# Shaping a minibinder against a DUF7344 protein

The starting design is a helical minibinder of 76 residues, and its target is a DUF7344 domain-containing protein from Natrinema. Every structure and binding verdict here comes from computation rather than experiment.

Target sequence: MEYETHPPVTDEQTIDTLFALLRNRYRRDVVDILSERESSMPLHDLAAVVATAETGPESDRASTERTHEVAATLHHSHLPKLDDADIVDYDTETHSVTPVRATALAALMRSVENGR

Starting binder: SRRRRELARRADNLIYFLVSVLYEGGPEEYVGSVDFDDVDSVERAFDDLISRVSSRRGRRYLRRIARRIVRELRRA

The binder meets the target mainly through helices 1 and 4. On helix 1, Phe17 lies among the target's Phe19, Leu22, Arg28, Met109 and Val112, while Arg10 and Asp12 pair with the target's Glu12 and Arg23, respectively. The binder's Leu62, on helix 4, and Val53, in a loop, both rest against target Val112.

## Variant 1: V53F

Swapping in V53F is predicted to leave a much weaker binder. The loop valine fits against target Val112, but with phenylalanine no reliable complex emerges. The ring may be too large for the space.

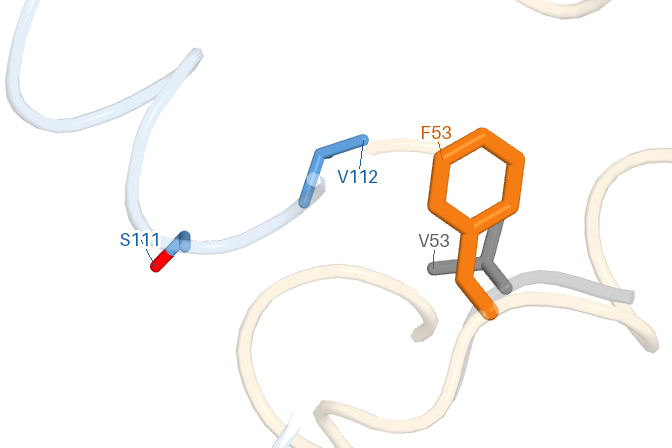
V53F beside target Ser111 and Val112, with the old side chain gray, the new one orange and target residues blue. In every panel, a dashed line is a polar contact in that particular model; the text goes by what most predictions agree on, which may be fewer bonds.

## Variant 2: L14F

Computed against the starting design, L14F is negative for binding. Both side chains reach from helix 1 to target Phe19, so the ring finds no new partner, and binder Ile65 loses touch with target Ile15. The added bulk may disturb nearby packing.

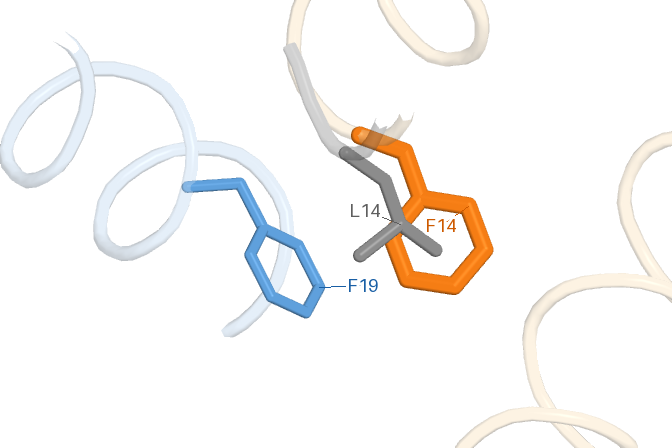
L14F next to target Phe19.

## Variant 3: N13D

What N13D does to predicted binding is strengthen it. Aspartate keeps the asparagine's fit against target Phe19 and Ala20, and turns its hydrogen bond with target Arg23 into a salt bridge. Adding a complementary charge without changing size probably explains the gain. Binder Arg10 also gains a salt bridge to target Asp16, and binder Tyr61 a hydrogen bond to the backbone of target Val9. This variant becomes the best design so far.

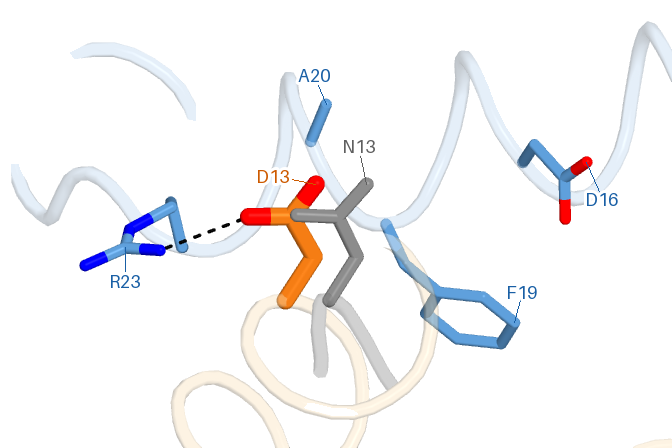
N13D among target Asp16, Phe19, Ala20 and Arg23.

## Variant 4: F17L, L22P, S54D, R64L

Together, F17L, L22P, S54D and R64L are expected to lower affinity sharply, and the complex cannot be modelled with confidence. The binder loses its central Phe17 ring, takes a proline into helix 1 and alters Ser54, which hydrogen bonds to the backbone of target Asn114. Arg64 has no lasting contact to lose. No single mutation can be blamed.

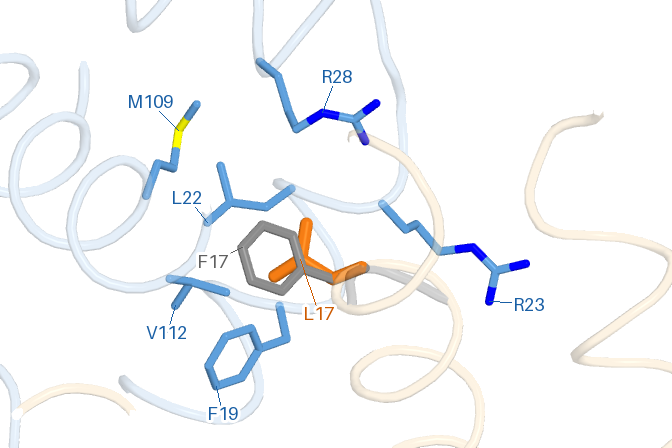
F17L laid onto the earlier pose, near target Phe19, Leu22, Met109 and Val112.

## Variant 5: S20Y

Swapping in S20Y leaves a far weaker binder in the prediction. The helix 1 serine only grazes target Arg23 and Arg28, and tyrosine yields no dependable pose. The ring may not fit with the surrounding residues as they stand.

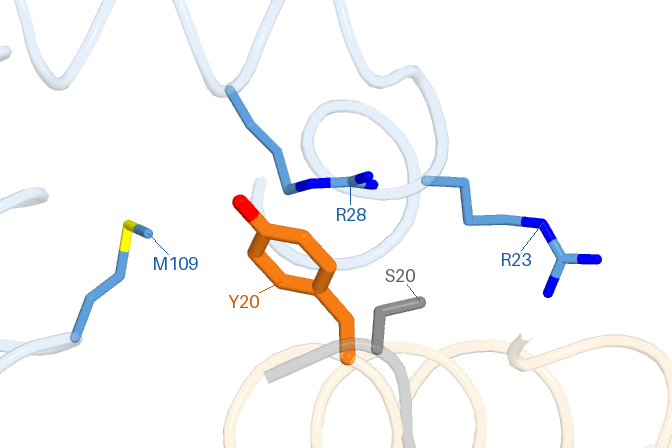
S20Y near target Arg23, Arg28 and Met109.

## Variant 6: V53L

Compared with the best design so far, V53L is computed to be strongly negative for binding. Leucine still meets target Val112, though binder Tyr61 loses its hydrogen bond to target Val9. These contacts hardly explain so large a drop. The loop may prefer a side chain that, like valine, branches close to the backbone.

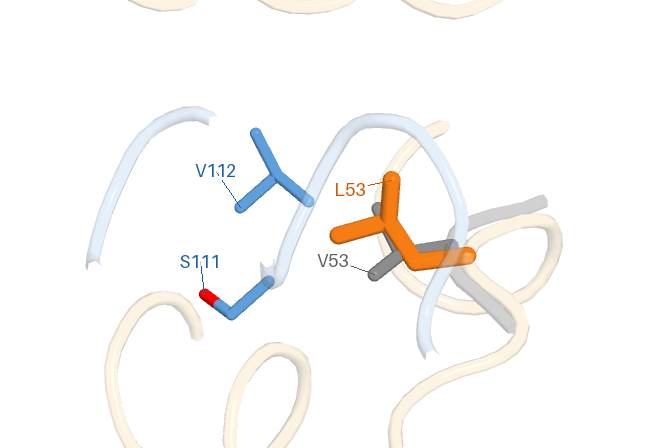
V53L beside target Ser111 and Val112.

## Variant 7: R10S, D13V, F17H, S54M

What R10S, D13V, F17H and S54M do to predicted binding is weaken it severely, leaving no trustworthy complex. They remove the binder charges that pair with target Asp16 and Arg23, put a polar ring into the hydrophobic center and replace the loop serine near target Asn114. Their effects cannot be separated.

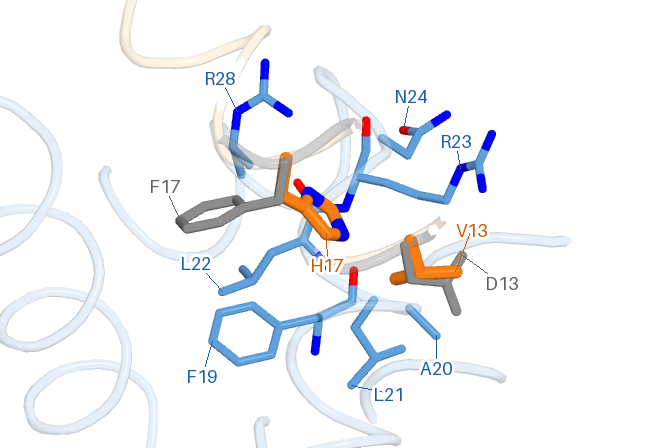
F17H and D13V laid onto the earlier pose, near target Phe19, Ala20, Leu22 and Arg23.

## Variant 8: D13Y

D13Y in the binder is expected to lower affinity greatly, and its placement on the target becomes uncertain. Tyrosine cannot form the salt bridge with target Arg23 and may crowd target Phe19 and Ala20. Since neutral asparagine is accommodated here, size probably matters as well as charge.

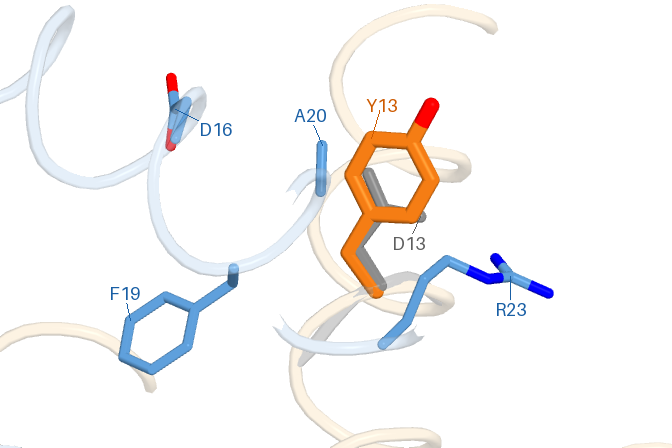
D13Y laid onto the earlier pose, among target Asp16, Phe19, Ala20 and Arg23.

## Variant 9: S20Y, V21P, V53I, L62F

Swapping in S20Y, V21P, V53I and L62F is predicted to give a much stronger binder. The pose shifts. Binder Tyr20 lies against target Arg28, and Pro21 meets target Val112 and Glu113, whereas the valine met Arg28 and Glu113. Ile53 only brushes target Ser111 and Val112. On helix 4, Phe62 extends the leucine's contact with target Val112 to Phe19 and Leu108.

Binder Phe17 also trades target Arg28 for Leu108, while Tyr61 lets go of target Val9 and Ile65 of target Ile15. Fuller coverage of the hydrophobic patch is a plausible reason for the gain, but no one mutation can take the credit. S20Y alone is strongly unfavorable in the predictions, so its effect appears to depend on the accompanying changes. All four are carried forward with N13D as the best design so far.

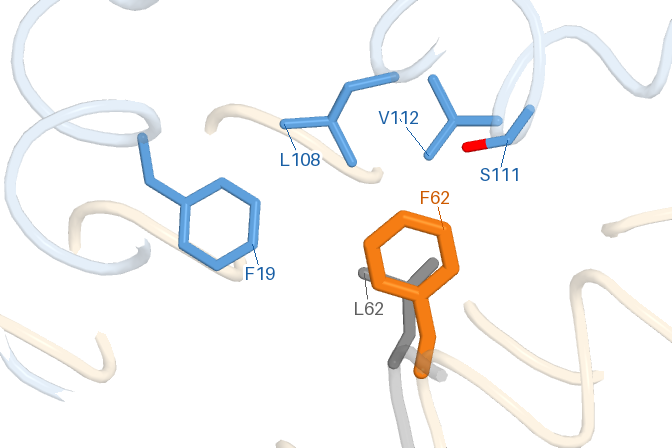
L62F among target Phe19, Leu108, Ser111 and Val112.

## Variant 10: R68Q

Computed against this new design, R68Q is roughly flat for binding. A salt bridge from helix 4 to target Glu12 becomes a hydrogen bond, while binder Phe62 and Ile65 lose contact with target Leu108 and Phe19, respectively. A neutral polar partner seems adequate for Glu12. The mutation is not kept.

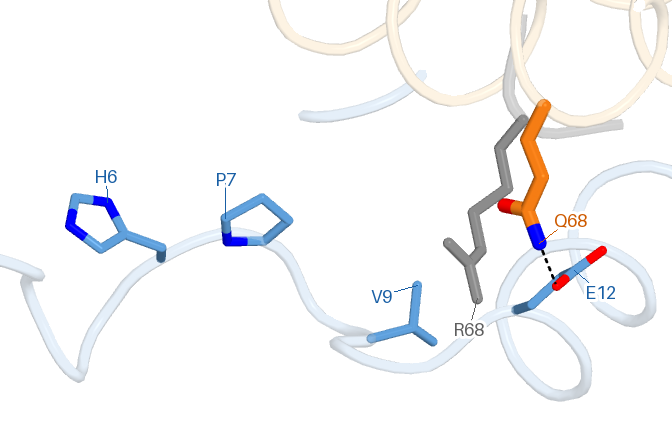
R68Q near target His6, Pro7, Val9 and Glu12.

## Variant 11: F17G

What F17G does to modelled binding is weaken it drastically, with no credible pose remaining. The ring spans target Phe19, Leu22, Leu108, Met109 and Val112. Glycine probably leaves this patch uncovered and may also loosen helix 1.

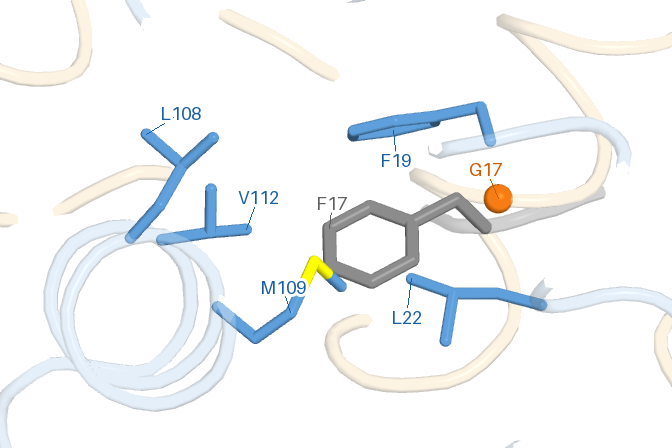
F17G amid target Phe19, Leu22, Leu108, Met109 and Val112.

## Variant 12: Y16R

Y16R in the binder is expected to lower affinity steeply, and no convincing complex forms. The helix 1 tyrosine lies against target Arg23. Arginine removes that aromatic surface and probably sets two positive charges side by side.

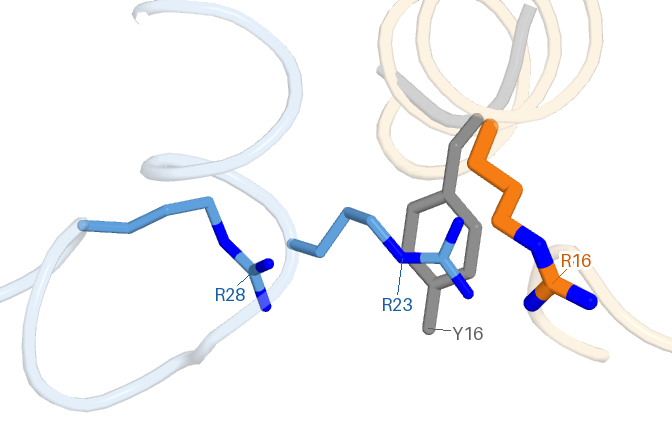
Y16R near target Arg23 and Arg28.

## Variant 13: R10L, Y61W, F62W, R68D

Swapping in R10L, Y61W, F62W and R68D leaves a far weaker predicted binder with no settled pose. The arginines that pair with target Asp16 and Glu12 disappear, and binder Asp68 would face a like charge. The tryptophans may also crowd the area around target Leu108. Any of these could contribute.

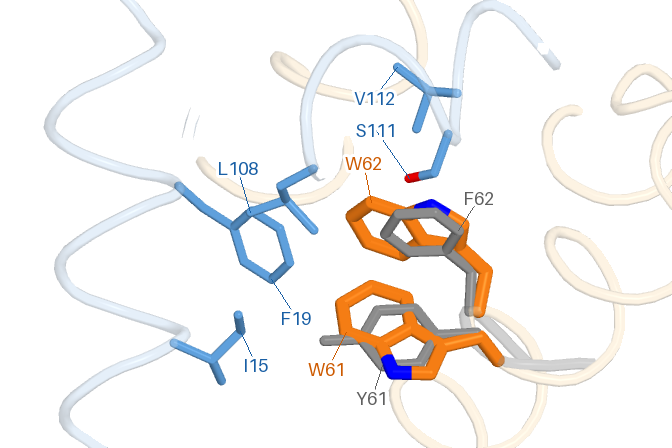
F62W and Y61W laid onto the earlier pose, near target Ile15, Phe19, Leu108 and Val112.

## Variant 14: R10Y

Relative to the best design so far, R10Y is computed to be heavily negative for binding. Tyrosine touches target Ile15, Asp16 and Phe19, but the salt bridge to Asp16 is gone. Binder Asp13 now sits close to that same acid, and binder Ile65 leaves target Phe19. Arg10 may therefore buffer two nearby negative charges, a job that broader packing cannot do.

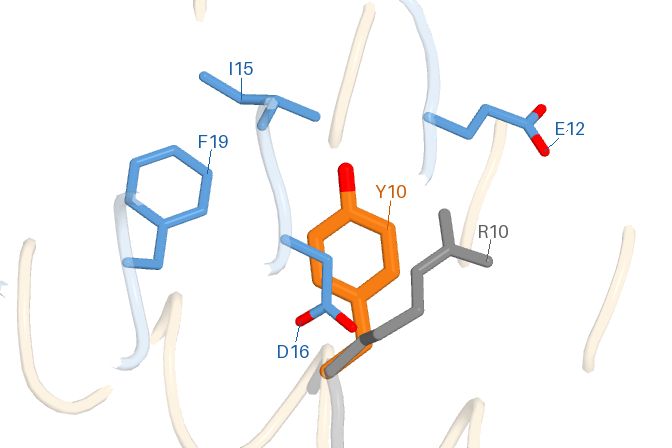
R10Y among target Glu12, Ile15, Asp16 and Phe19.

## Variant 15: E72L

What E72L does to predicted binding is leave it much as it is. Neither side chain at this helix 4 position holds a steady contact with the target, so the added hydrophobic surface presumably goes unused. Glu72 stays.

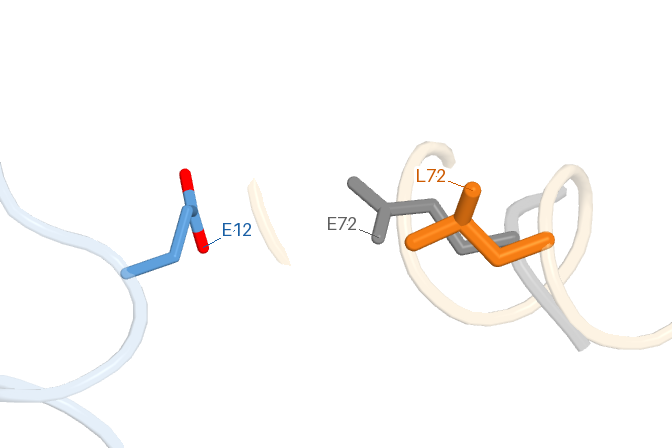
E72L shown with target Glu12.

## Variant 16: E72H

E72H in the binder is expected to leave affinity essentially intact. Histidine just reaches target Glu12, where the glutamate has no lasting partner, but so light a touch apparently adds little. Glu72 again stays.

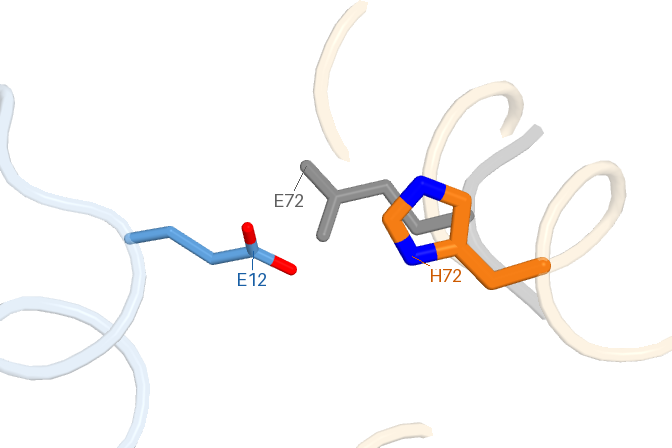
E72H shown with target Glu12.

## Variant 17: Y16F

Swapping in Y16F is predicted to leave an about equally good binder. Phenylalanine keeps the contact with target Arg23, which also gains a hydrogen bond to the backbone of binder Asp12. Taken with Y16R, this suggests that the ring matters and the hydroxyl is dispensable. Tyr16 is retained.

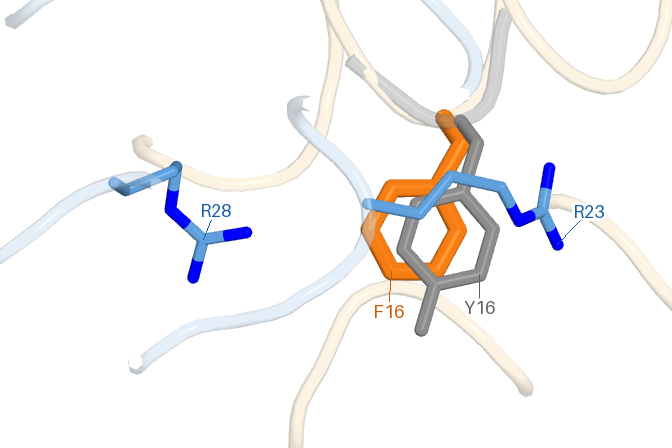
Y16F near target Arg23 and Arg28.

## Variant 18: R10Q, D12E, L14V, R52K

Computed together against the best design so far, R10Q, D12E, L14V and R52K are negative for binding. Binder Gln10 hydrogen bonds to target Glu12 and touches Ile15 and Asp16, but forms no salt bridge. The binder's Glu12 and Val14 preserve the contacts with target Arg23 and Phe19, and Lys52, like the arginine, only skims target Asn114.

New contacts from binder Arg3, Tyr61 and Ile65 to target Glu12, Pro8 and Ile15, respectively, do not compensate. Losing the charge at position 10 is a plausible cause, consistent with R10Y, but this variant does not isolate it.

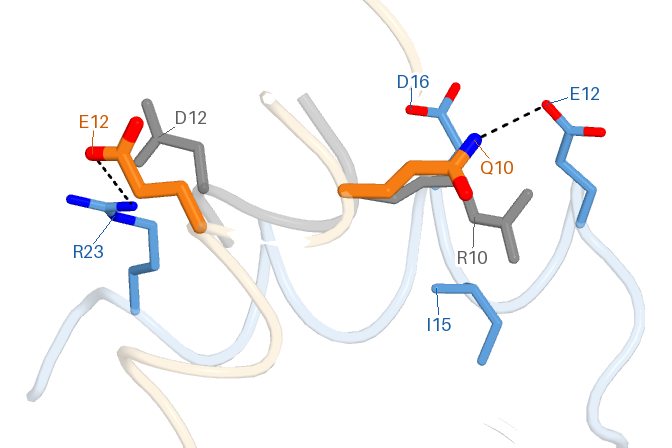
R10Q and D12E near target Glu12, Ile15, Asp16 and Arg23.

## The resulting design and what the target wants

Variant 9 is the best overall, carrying N13D, S20Y, V21P, V53I and L62F. Its interface is modelled with confidence, and it is predicted to bind far better than the starting design.

Final binder: SRRRRELARRADDLIYFLVYPLYEGGPEEYVGSVDFDDVDSVERAFDDLISRISSRRGRRYFRRIARRIVRELRRA

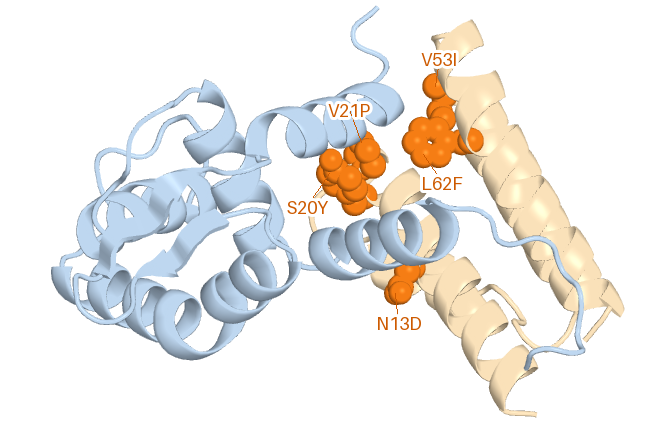
The whole final complex, with the target pale blue, the binder pale orange and the side chains that differ from the start as orange spheres.

The predictions favor a hydrophobic center over the target's Phe19, Leu22, Leu108, Met109 and Val112. Binder Phe17 anchors it, supported by Leu14, Phe62 and Ile65. Tyr20, Pro21, Ile53 and Phe62 are favored as a set, with their individual shares unknown.

Around that center, the predictions favor matched charges: binder Arg10 against target Asp16, and binder Asp12 and Asp13 against target Arg23, which also suits an aromatic ring at binder position 16. Position 68 accepts arginine or glutamine opposite target Glu12, and position 72 seems to matter little.

The changes to avoid, by the same predictions, are stripping the ring from binder position 17, removing the positive charge at 10 or adding one at 16. Bulky rings at 13 and 14, leucine or phenylalanine at 53, and tyrosine at 20 without its companion mutations are also disfavored.